Side-chain changes in a minibinder against a Selenomonas DUF2513 protein

The starting design is a 64-residue helical minibinder that rests its first and third helices against a DUF2513 domain-containing protein from Selenomonas. The structures and binding effects described here are computed, so they are plausible estimates and not measurements.

Target sequence: MKRDLDLLRNMLLRIEEAESEIENSDFDDLSDNPQIIGFHIQLLIDADFISAIDASCIGSPDYFVIHRLTFSGCEYLDSVRSNDVWGQAKKKLAGIGGSASLDVVTTLCSALAKAQLGI

Starting binder: SEEQRQEDLGILQRAFPKMLRKFGRFLERVRRGDGMSEEEIRRQLEGFAIRIVIFTVAIAKYAQ

In silico complex, binder last:
């Protein structure tokens, strides 16, 4: 299962916007495949971008209750949040195979944001 | 750690009532006849049933 940088970004935006704890089912509009949702939440946990409780059980693997973004998650989201910057970043990533490490993505988005501001 | 487990339990105990309020709102939509098909109603009921089990088991696990 490949990571989807768009899905990761949309999840982080949803978590930031949430007024209280959210869970896997709060992302049902982003994908109709529960396995994709659970996999990407696990990726956010592995990256230390979110703090979550493992509520997995038999028959419902990779189920989480998410209660906040971490500092690292906030920093990453700030780099990728702008729709205009993100759209430009995706176009450049498509030119090199459509994906990169999150460090490269952050650096790219920062550079694009600086260019947009004239700095 | 015991401190982390107690914090996690507190989070679950706040999240569970929120999920139950979503379920209550769903049941009210069903009662009003809010345009959902019988199959969609059944699918959502099954989803809520599964989530109730998930929260119950998780709370029991973290309360030990």
């Amino acid at each position: 299962m490949k990571r989807d940088l768009d899905l990761l970004r949309n999840m982080l935006l949803r978590i930031e916007e949430a007024e209280s704890e959210i869970e896997n089912s709060d992302f049902d509009d982003l994908s109709d495949n529960p396995q994709i949702i659970g996999f990407h939440i696990q990726l956010l946990i592995d990256a230390d971008f979110i703090s979550a409780i493992d509520a997995s059980c038999i028959g419902s693997p990779d189920y989480f209750v998410i209660h906040r973004l971490t500092f690292s998650g906030c920093e990453y989201l700030d780099s990728v949040r702008s729709n205009d910057v993100w759209g430009q970043a995706k176009k450049k990533l498509a030119g090199i195979g459509g994906s990169a490490s999150l460090d490269v993505v952050t650096t790219l988005c920062s550079a694009l944001a600086k260019a947009q501001l004239g700095i | 750690s015991e401190e982390q487990r107690q914090e996690d339990l507190g989070i679950l105990q706040r999240a569970f009532p929120k999920m139950l309020r979503k379920f209550g709102r769903f049941l009210e939509r069903v009662r009003r006849g809010d345009g959902m098909s019988e199959e969609e109603i059944r699918r959502q009921l099954e989803g809520f049933a599964i989530r109730i089990v998930i929260f119950t088991v998780a709370i029991a696990k973290y309360a030990q």

In the binder's first helix, Asp8, Ile11 and Leu12 gather around target Ile53, while Arg14, Lys18 and Lys22 reach a polar stretch comprising target Ser20, Glu21 and Asp26. The third helix lays Ile54, Phe55, Ala58 and Tyr62 over a largely nonpolar patch that includes target Ile53, Ala55, Tyr63 and Val65. Residues below belong to the binder unless marked as the target's.

1. The first candidate has arginine in place of Ala15, glutamine in place of Ile50 and serine in place of Ala63. Ala15 grazes target Glu21 and Val65, Ile50 grazes target Ser60, and Ala63 makes no lasting contact. Bottom line on these replacements: improved predicted binding, and all three carry forward. Arg15 forms salt bridges with target Glu21 and Glu23 and a hydrogen bond to the former's backbone, while Gln50 hydrogen-bonds to target Ser60. Arg51 also pairs with target Glu23 and Val57 meets target Cys57, though Lys18 loses its hydrogen bonds. Better matching of charge and polarity probably explains the gain.

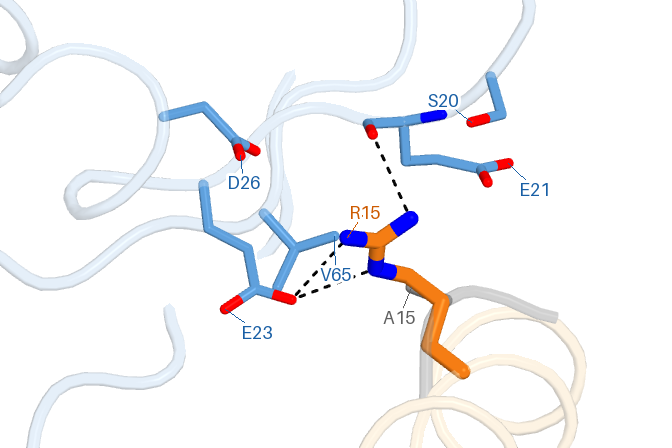
Arginine in place of Ala15 near target Glu21 and Glu23, with the old side chain gray, the new one orange and target residues blue. Only one of the repeated predictions is pictured each time, with dashes for its possible hydrogen bonds; the text follows the consensus of the predictions, so the two can differ.

2. Next come glutamate in place of Arg25, proline in place of Ala49 and glutamate in place of Gln50. The first two sit in loops without lasting target contact, and Gln50 bonds to target Ser60. Computed for this trio: much weaker binding, with no reliable placement on the target. Added negative charge may suit this acidic surface poorly, but the contacts identify no culprit.

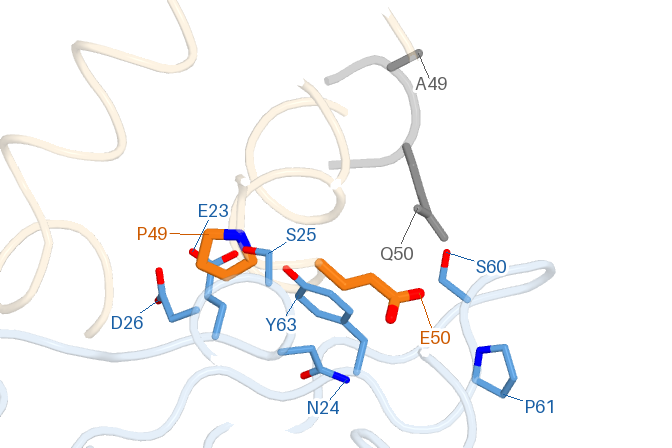
Glutamate at 50 and proline at 49, laid onto the earlier pose, with target Ser60 and Tyr63.

3. This candidate puts leucine in place of Arg51, which pairs with target Glu23, and arginine in place of Lys61, which bonds to the backbone of target Asp54. Relative to the best design so far, the pair seems to strongly disfavor complex formation in the prediction. The binding position becomes uncertain. Leucine cannot form a salt bridge, making it the likelier cause.

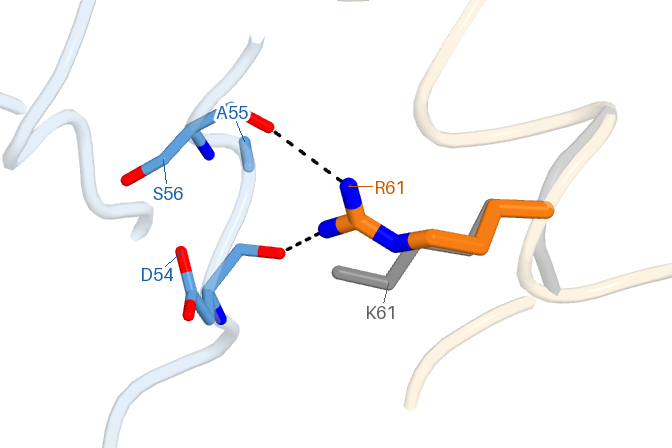
Arginine in place of Lys61, with target Asp54, Ala55 and Ser56.

4. Methionine goes in place of both Ile11 and Gln50, and histidine in place of Phe55. Ile11 lies against target Glu21, Ile53 and His67, Gln50 bonds to target Ser60, and Phe55 rests on target Glu23. This candidate's predicted grip is far looser than before, and no dependable complex emerges. Reshaping two hydrophobic contacts while removing a hydrogen bond may be too much at once.

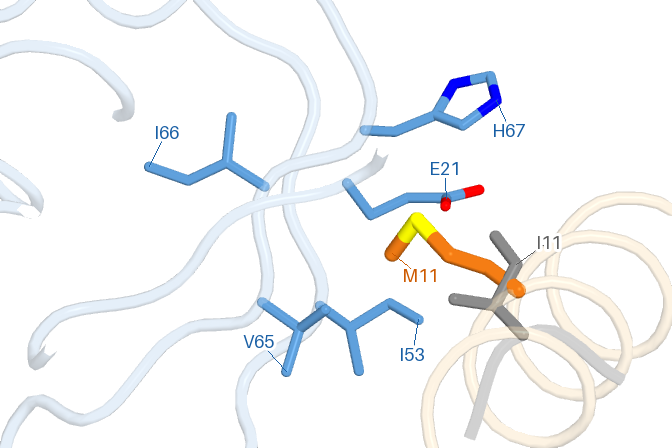
Methionine in place of Ile11, with target Glu21, Ile53 and His67.

5. Here we have alanine in place of Arg15, glutamate in place of Gln50 and histidine in place of Tyr62. Arg15 bridges target Glu21 and Glu23, Gln50 bonds to target Ser60, and Tyr62 touches target Ile53 and bonds to the backbone of target Asp54. Grafting these onto the best design so far loosens its modelled grip. Glu50 keeps the hydrogen bond, but Ala15 and His62 only skim the target, and Arg51 loses its salt bridge. Lys18 regains its bonds, apparently without making up the difference.

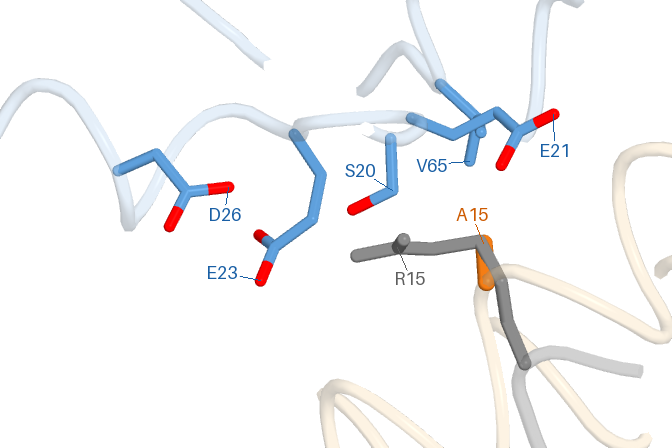
Alanine in place of Arg15, with target Glu21, Glu23 and Val65.

6. Two third-helix neighbors change, with glutamate in place of Ile54 and methionine in place of Phe55. Ile54 nestles among target Ala55, Ser60 and Tyr63, and Phe55 lies against target Glu23. Relative to the best design so far, these make the predicted interaction much weaker. No trustworthy arrangement results, plausibly because burying a carboxylate in a mostly nonpolar site is costly.

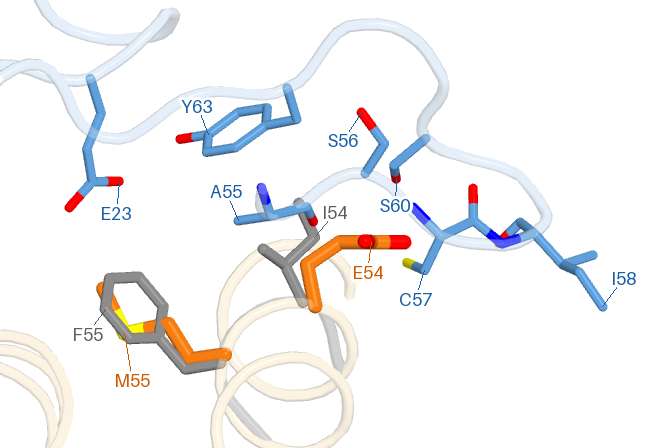
Glutamate at 54 and methionine at 55, laid onto the earlier pose, with target Glu23, Ala55 and Tyr63.

7. This candidate carries asparagine in place of Asp8, glutamine in place of Arg15 and histidine in place of Tyr62. Asp8 and Tyr62 both touch target Ile53, and Arg15 holds the two target glutamates. Bottom line: far poorer predicted binding, with the binder's position unresolved. Neutral glutamine cannot supply the salt bridges, though candidate 5 kept a defined complex without them, so that is unlikely to be the whole story.

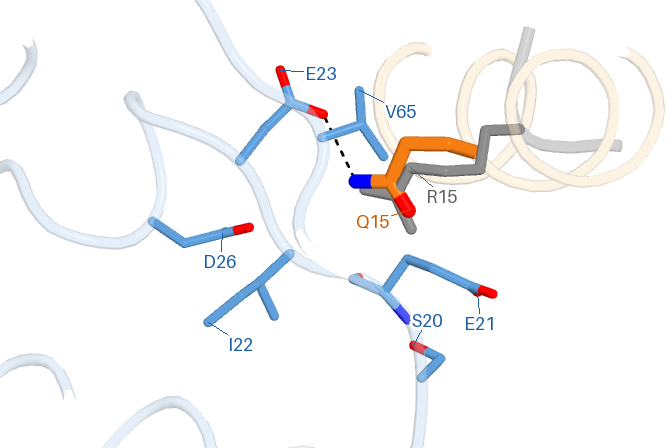
Glutamine in place of Arg15, with target Glu21 and Glu23.

8. Now valine goes in place of Arg14, a salt-bridge partner of target Glu21, and tryptophan in place of Ile54, beside target Ala55, Ser60 and Tyr63. Computed for this pair: much weaker binding. The model finds no convincing fit. Valine gives up the charge, and tryptophan may be too bulky for its site.

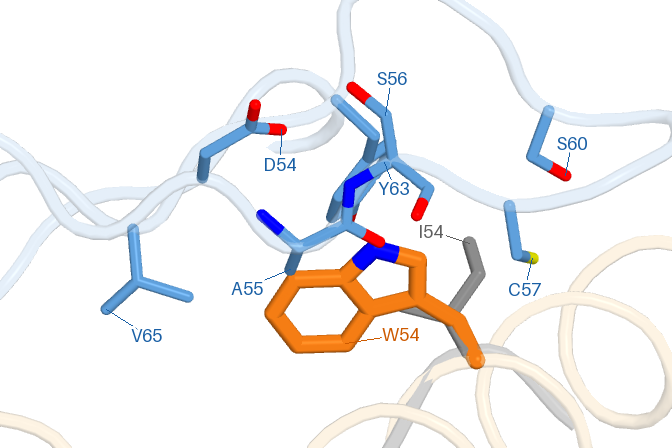
Tryptophan in place of Ile54, laid onto the earlier pose, with target Ala55, Ser60 and Tyr63.

9. The replacements are glutamine in place of Arg14, leucine in place of Arg51 and valine in place of Ile54. The arginines pair with target Glu21 and Glu23 respectively, and Ile54 sits against target Tyr63 and its neighbors. Against the best design so far, the modelled changes seem to strongly disfavor complex formation. Placement is again unreliable. Losing two salt bridges could suffice, so this says little about valine itself.

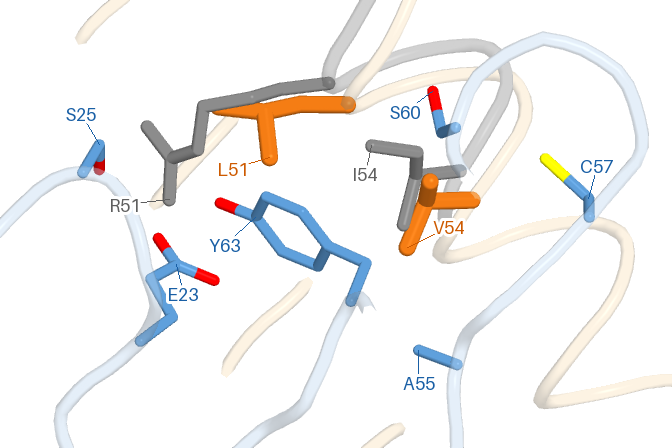
Valine at 54 and leucine at 51, with target Glu23, Ala55 and Tyr63.

10. Proline goes in place of Gln50, glutamate in place of Arg51 and phenylalanine in place of Tyr62. The old residues make polar contacts with target Ser60, Glu23 and the Asp54 backbone, respectively. The candidate's expected grip is far looser, with no settled binding position. Glu51 would face a like charge, proline cannot donate a hydrogen bond, and phenylalanine lacks tyrosine's hydroxyl, so any could contribute.

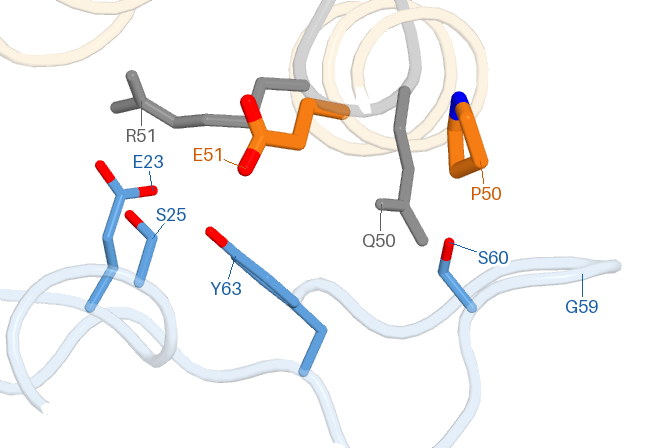
Glutamate at 51 and proline at 50, with target Glu23, Ser25 and Ser60.

11. This one has lysine in place of Arg51, the partner of target Glu23, and glutamine in place of Ala58, which lies against target Ala55. Adding both to the best design so far greatly loosens its predicted grip, leaving no credible complex. Positive charge is retained, so either arginine's reach and shape matter or glutamine crowds a spot that fits alanine.

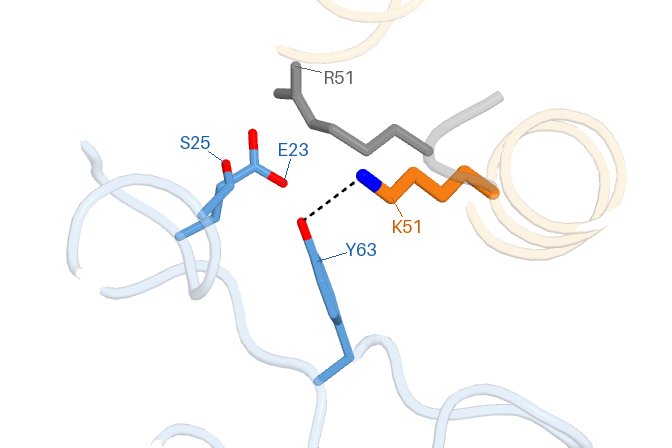
Lysine in place of Arg51, with target Glu23, Ser25 and Tyr63.

12. Next are alanine in place of Pro17, proline in place of Gly24 and glutamate in place of Gln50. Only Gln50 has a lasting target contact, with target Ser60. Relative to the best design so far, these make the computed interaction stronger, and all are kept. Glu50 retains the hydrogen bond, Phe55 regains target Val65, and Ile11 leaves target His67. Ala17 and Pro24 stay off the interface, but removing a helix proline and stiffening a loop may steady the fold.

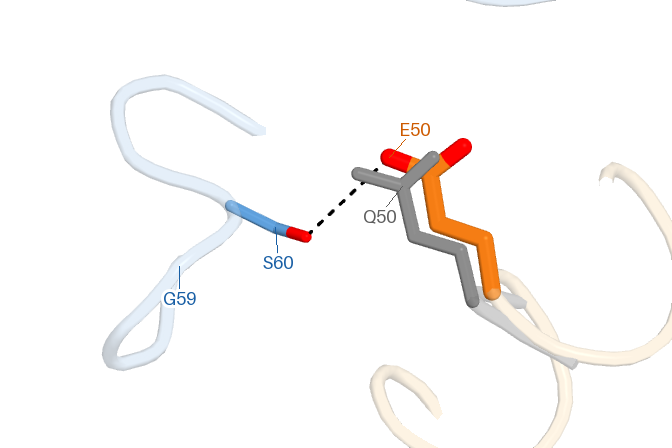
Glutamate in place of Gln50, with target Gly59 and Ser60.

13. Glutamate goes in place of Asp8, which touches target Ile53, and arginine in place of Lys61, which bonds to the backbone of target Asp54. Bottom line on the pair: poorer predicted binding. Both contacts survive, and Arg61 adds a bond to the backbone of target Ser56, so the contacts do not explain the decline.

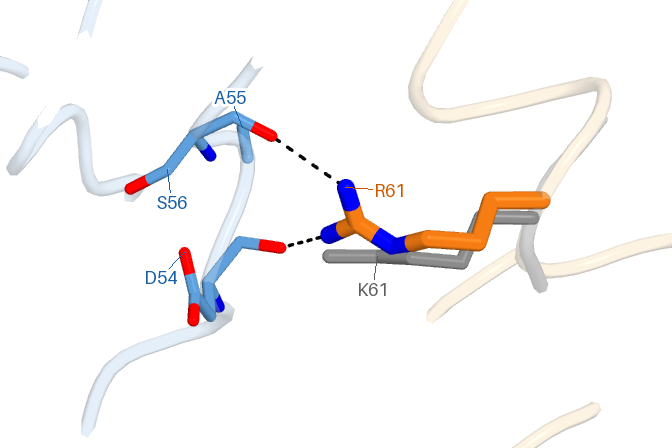
Arginine in place of Lys61, with target Asp54 and Ser56.

14. This candidate has glutamate in place of Gly10 in the first helix and proline in place of Ala49 in a loop, neither in lasting contact with the target. Computed for these: tighter binding, and both carry forward. They remain off the interface, but Glu38 in the second helix now meets target Cys57 and Ile58, bonding to the latter's backbone. A firmer scaffold may be responsible. With Pro49 and Glu50 both accepted, Glu25 becomes the main suspect in candidate 2.

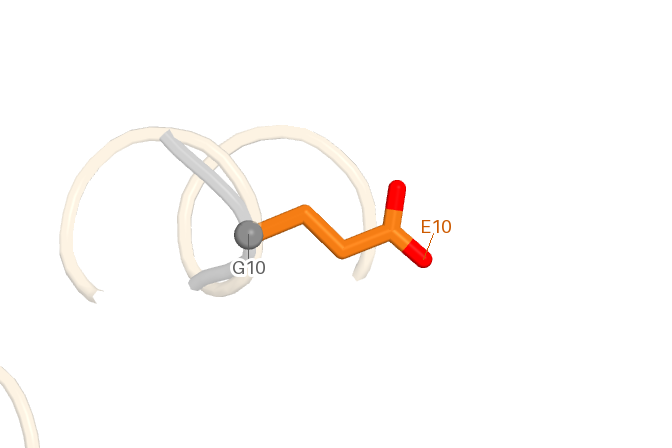
Glutamate in place of Gly10, with no target residue near enough to draw.

15. Here glutamate goes in place of Asp8, alanine in place of Arg15 and isoleucine in place of Glu50. The old residues contact target Ile53, the two target glutamates and target Ser60, respectively. Relative to the best design so far, the set is predicted to disfavor complex formation. Glu8 still touches target Ile53, but Ala15 and Ile50 only brush the surface, and Ile54, Val57 and Glu38 each lose a contact. As in candidate 5, Lys18 re-engages but apparently cannot compensate for the missing arginine.

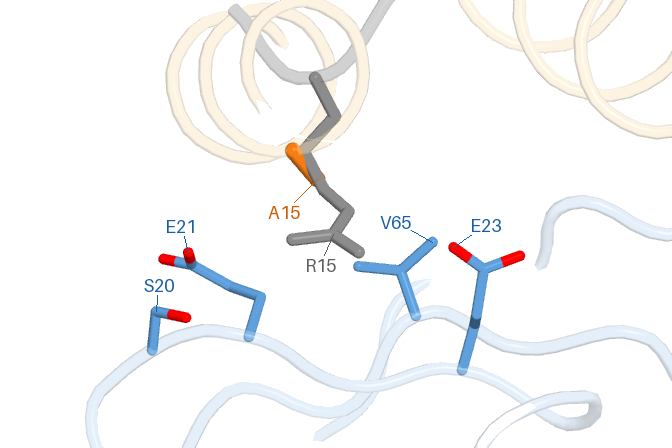
Alanine in place of Arg15, with target Ser20, Glu21 and Glu23.

16. Proline goes in place of Asp34 and tyrosine in place of Phe48, both loop residues without lasting target contact. This candidate's modelled grip is tighter than before, and both are kept. Neither new residue engages the target, so the contacts offer no explanation, though loop stabilization is possible.

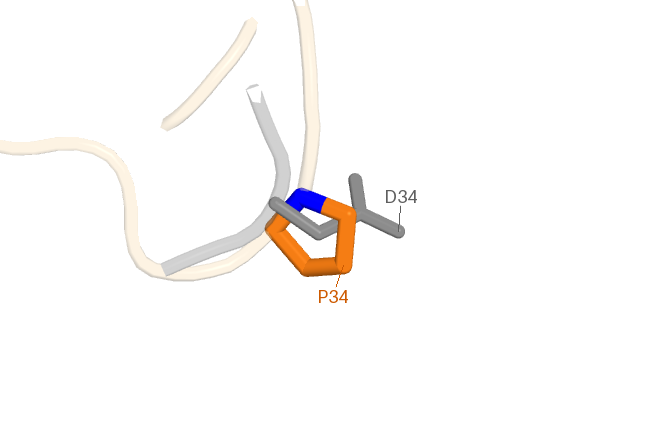
Proline in place of Asp34, with no target residue near enough to draw.

Candidate 16 is the best overall, combining the replacements from candidates 1, 12, 14 and 16. It is predicted to bind far better than the starting design, and its interface is modelled with confidence.

Final binder: SEEQRQEDLEILQRRFAKMLRKFPRFLERVRRGPGMSEEEIRRQLEGYPERIVIFTVAIAKYSQ

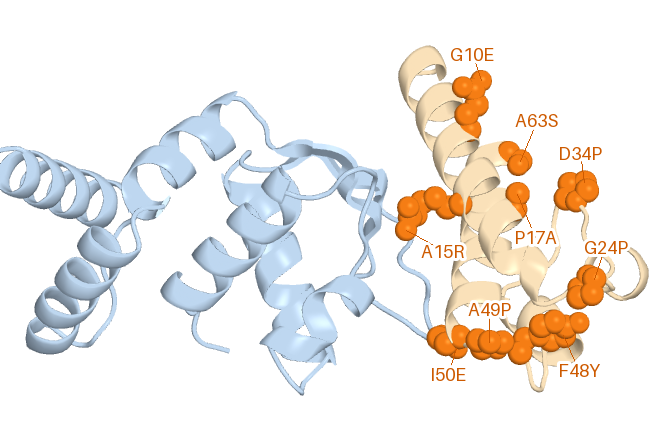
The final complex, with the target pale blue, the binder pale orange and side chains that differ from the start as orange spheres.

Every candidate changes several residues, so individual preferences are inferences. The predictions favor arginines at binder positions 14, 15 and 51, facing target Glu21 and Glu23. They also favor keeping Ile11, Leu12, Ile54, Phe55, Val57, a small Ala58 and Tyr62 over the patch formed by target Ile53, Ala55, Cys57, Tyr63 and Val65. Around its rim, the preferred arrangement has glutamate or glutamine at 50 for target Ser60, Asp8 beside target Ile53, and Glu38, Lys61 and Tyr62 bonding to the target's backbone. Away from the interface, helix-friendly residues and some loop prolines accompany predicted gains. The changes to avoid are removing or reversing the arginines' charge, putting charge or extra bulk at 54 or 58, and assuming that a similar side chain or an extra hydrogen bond must help.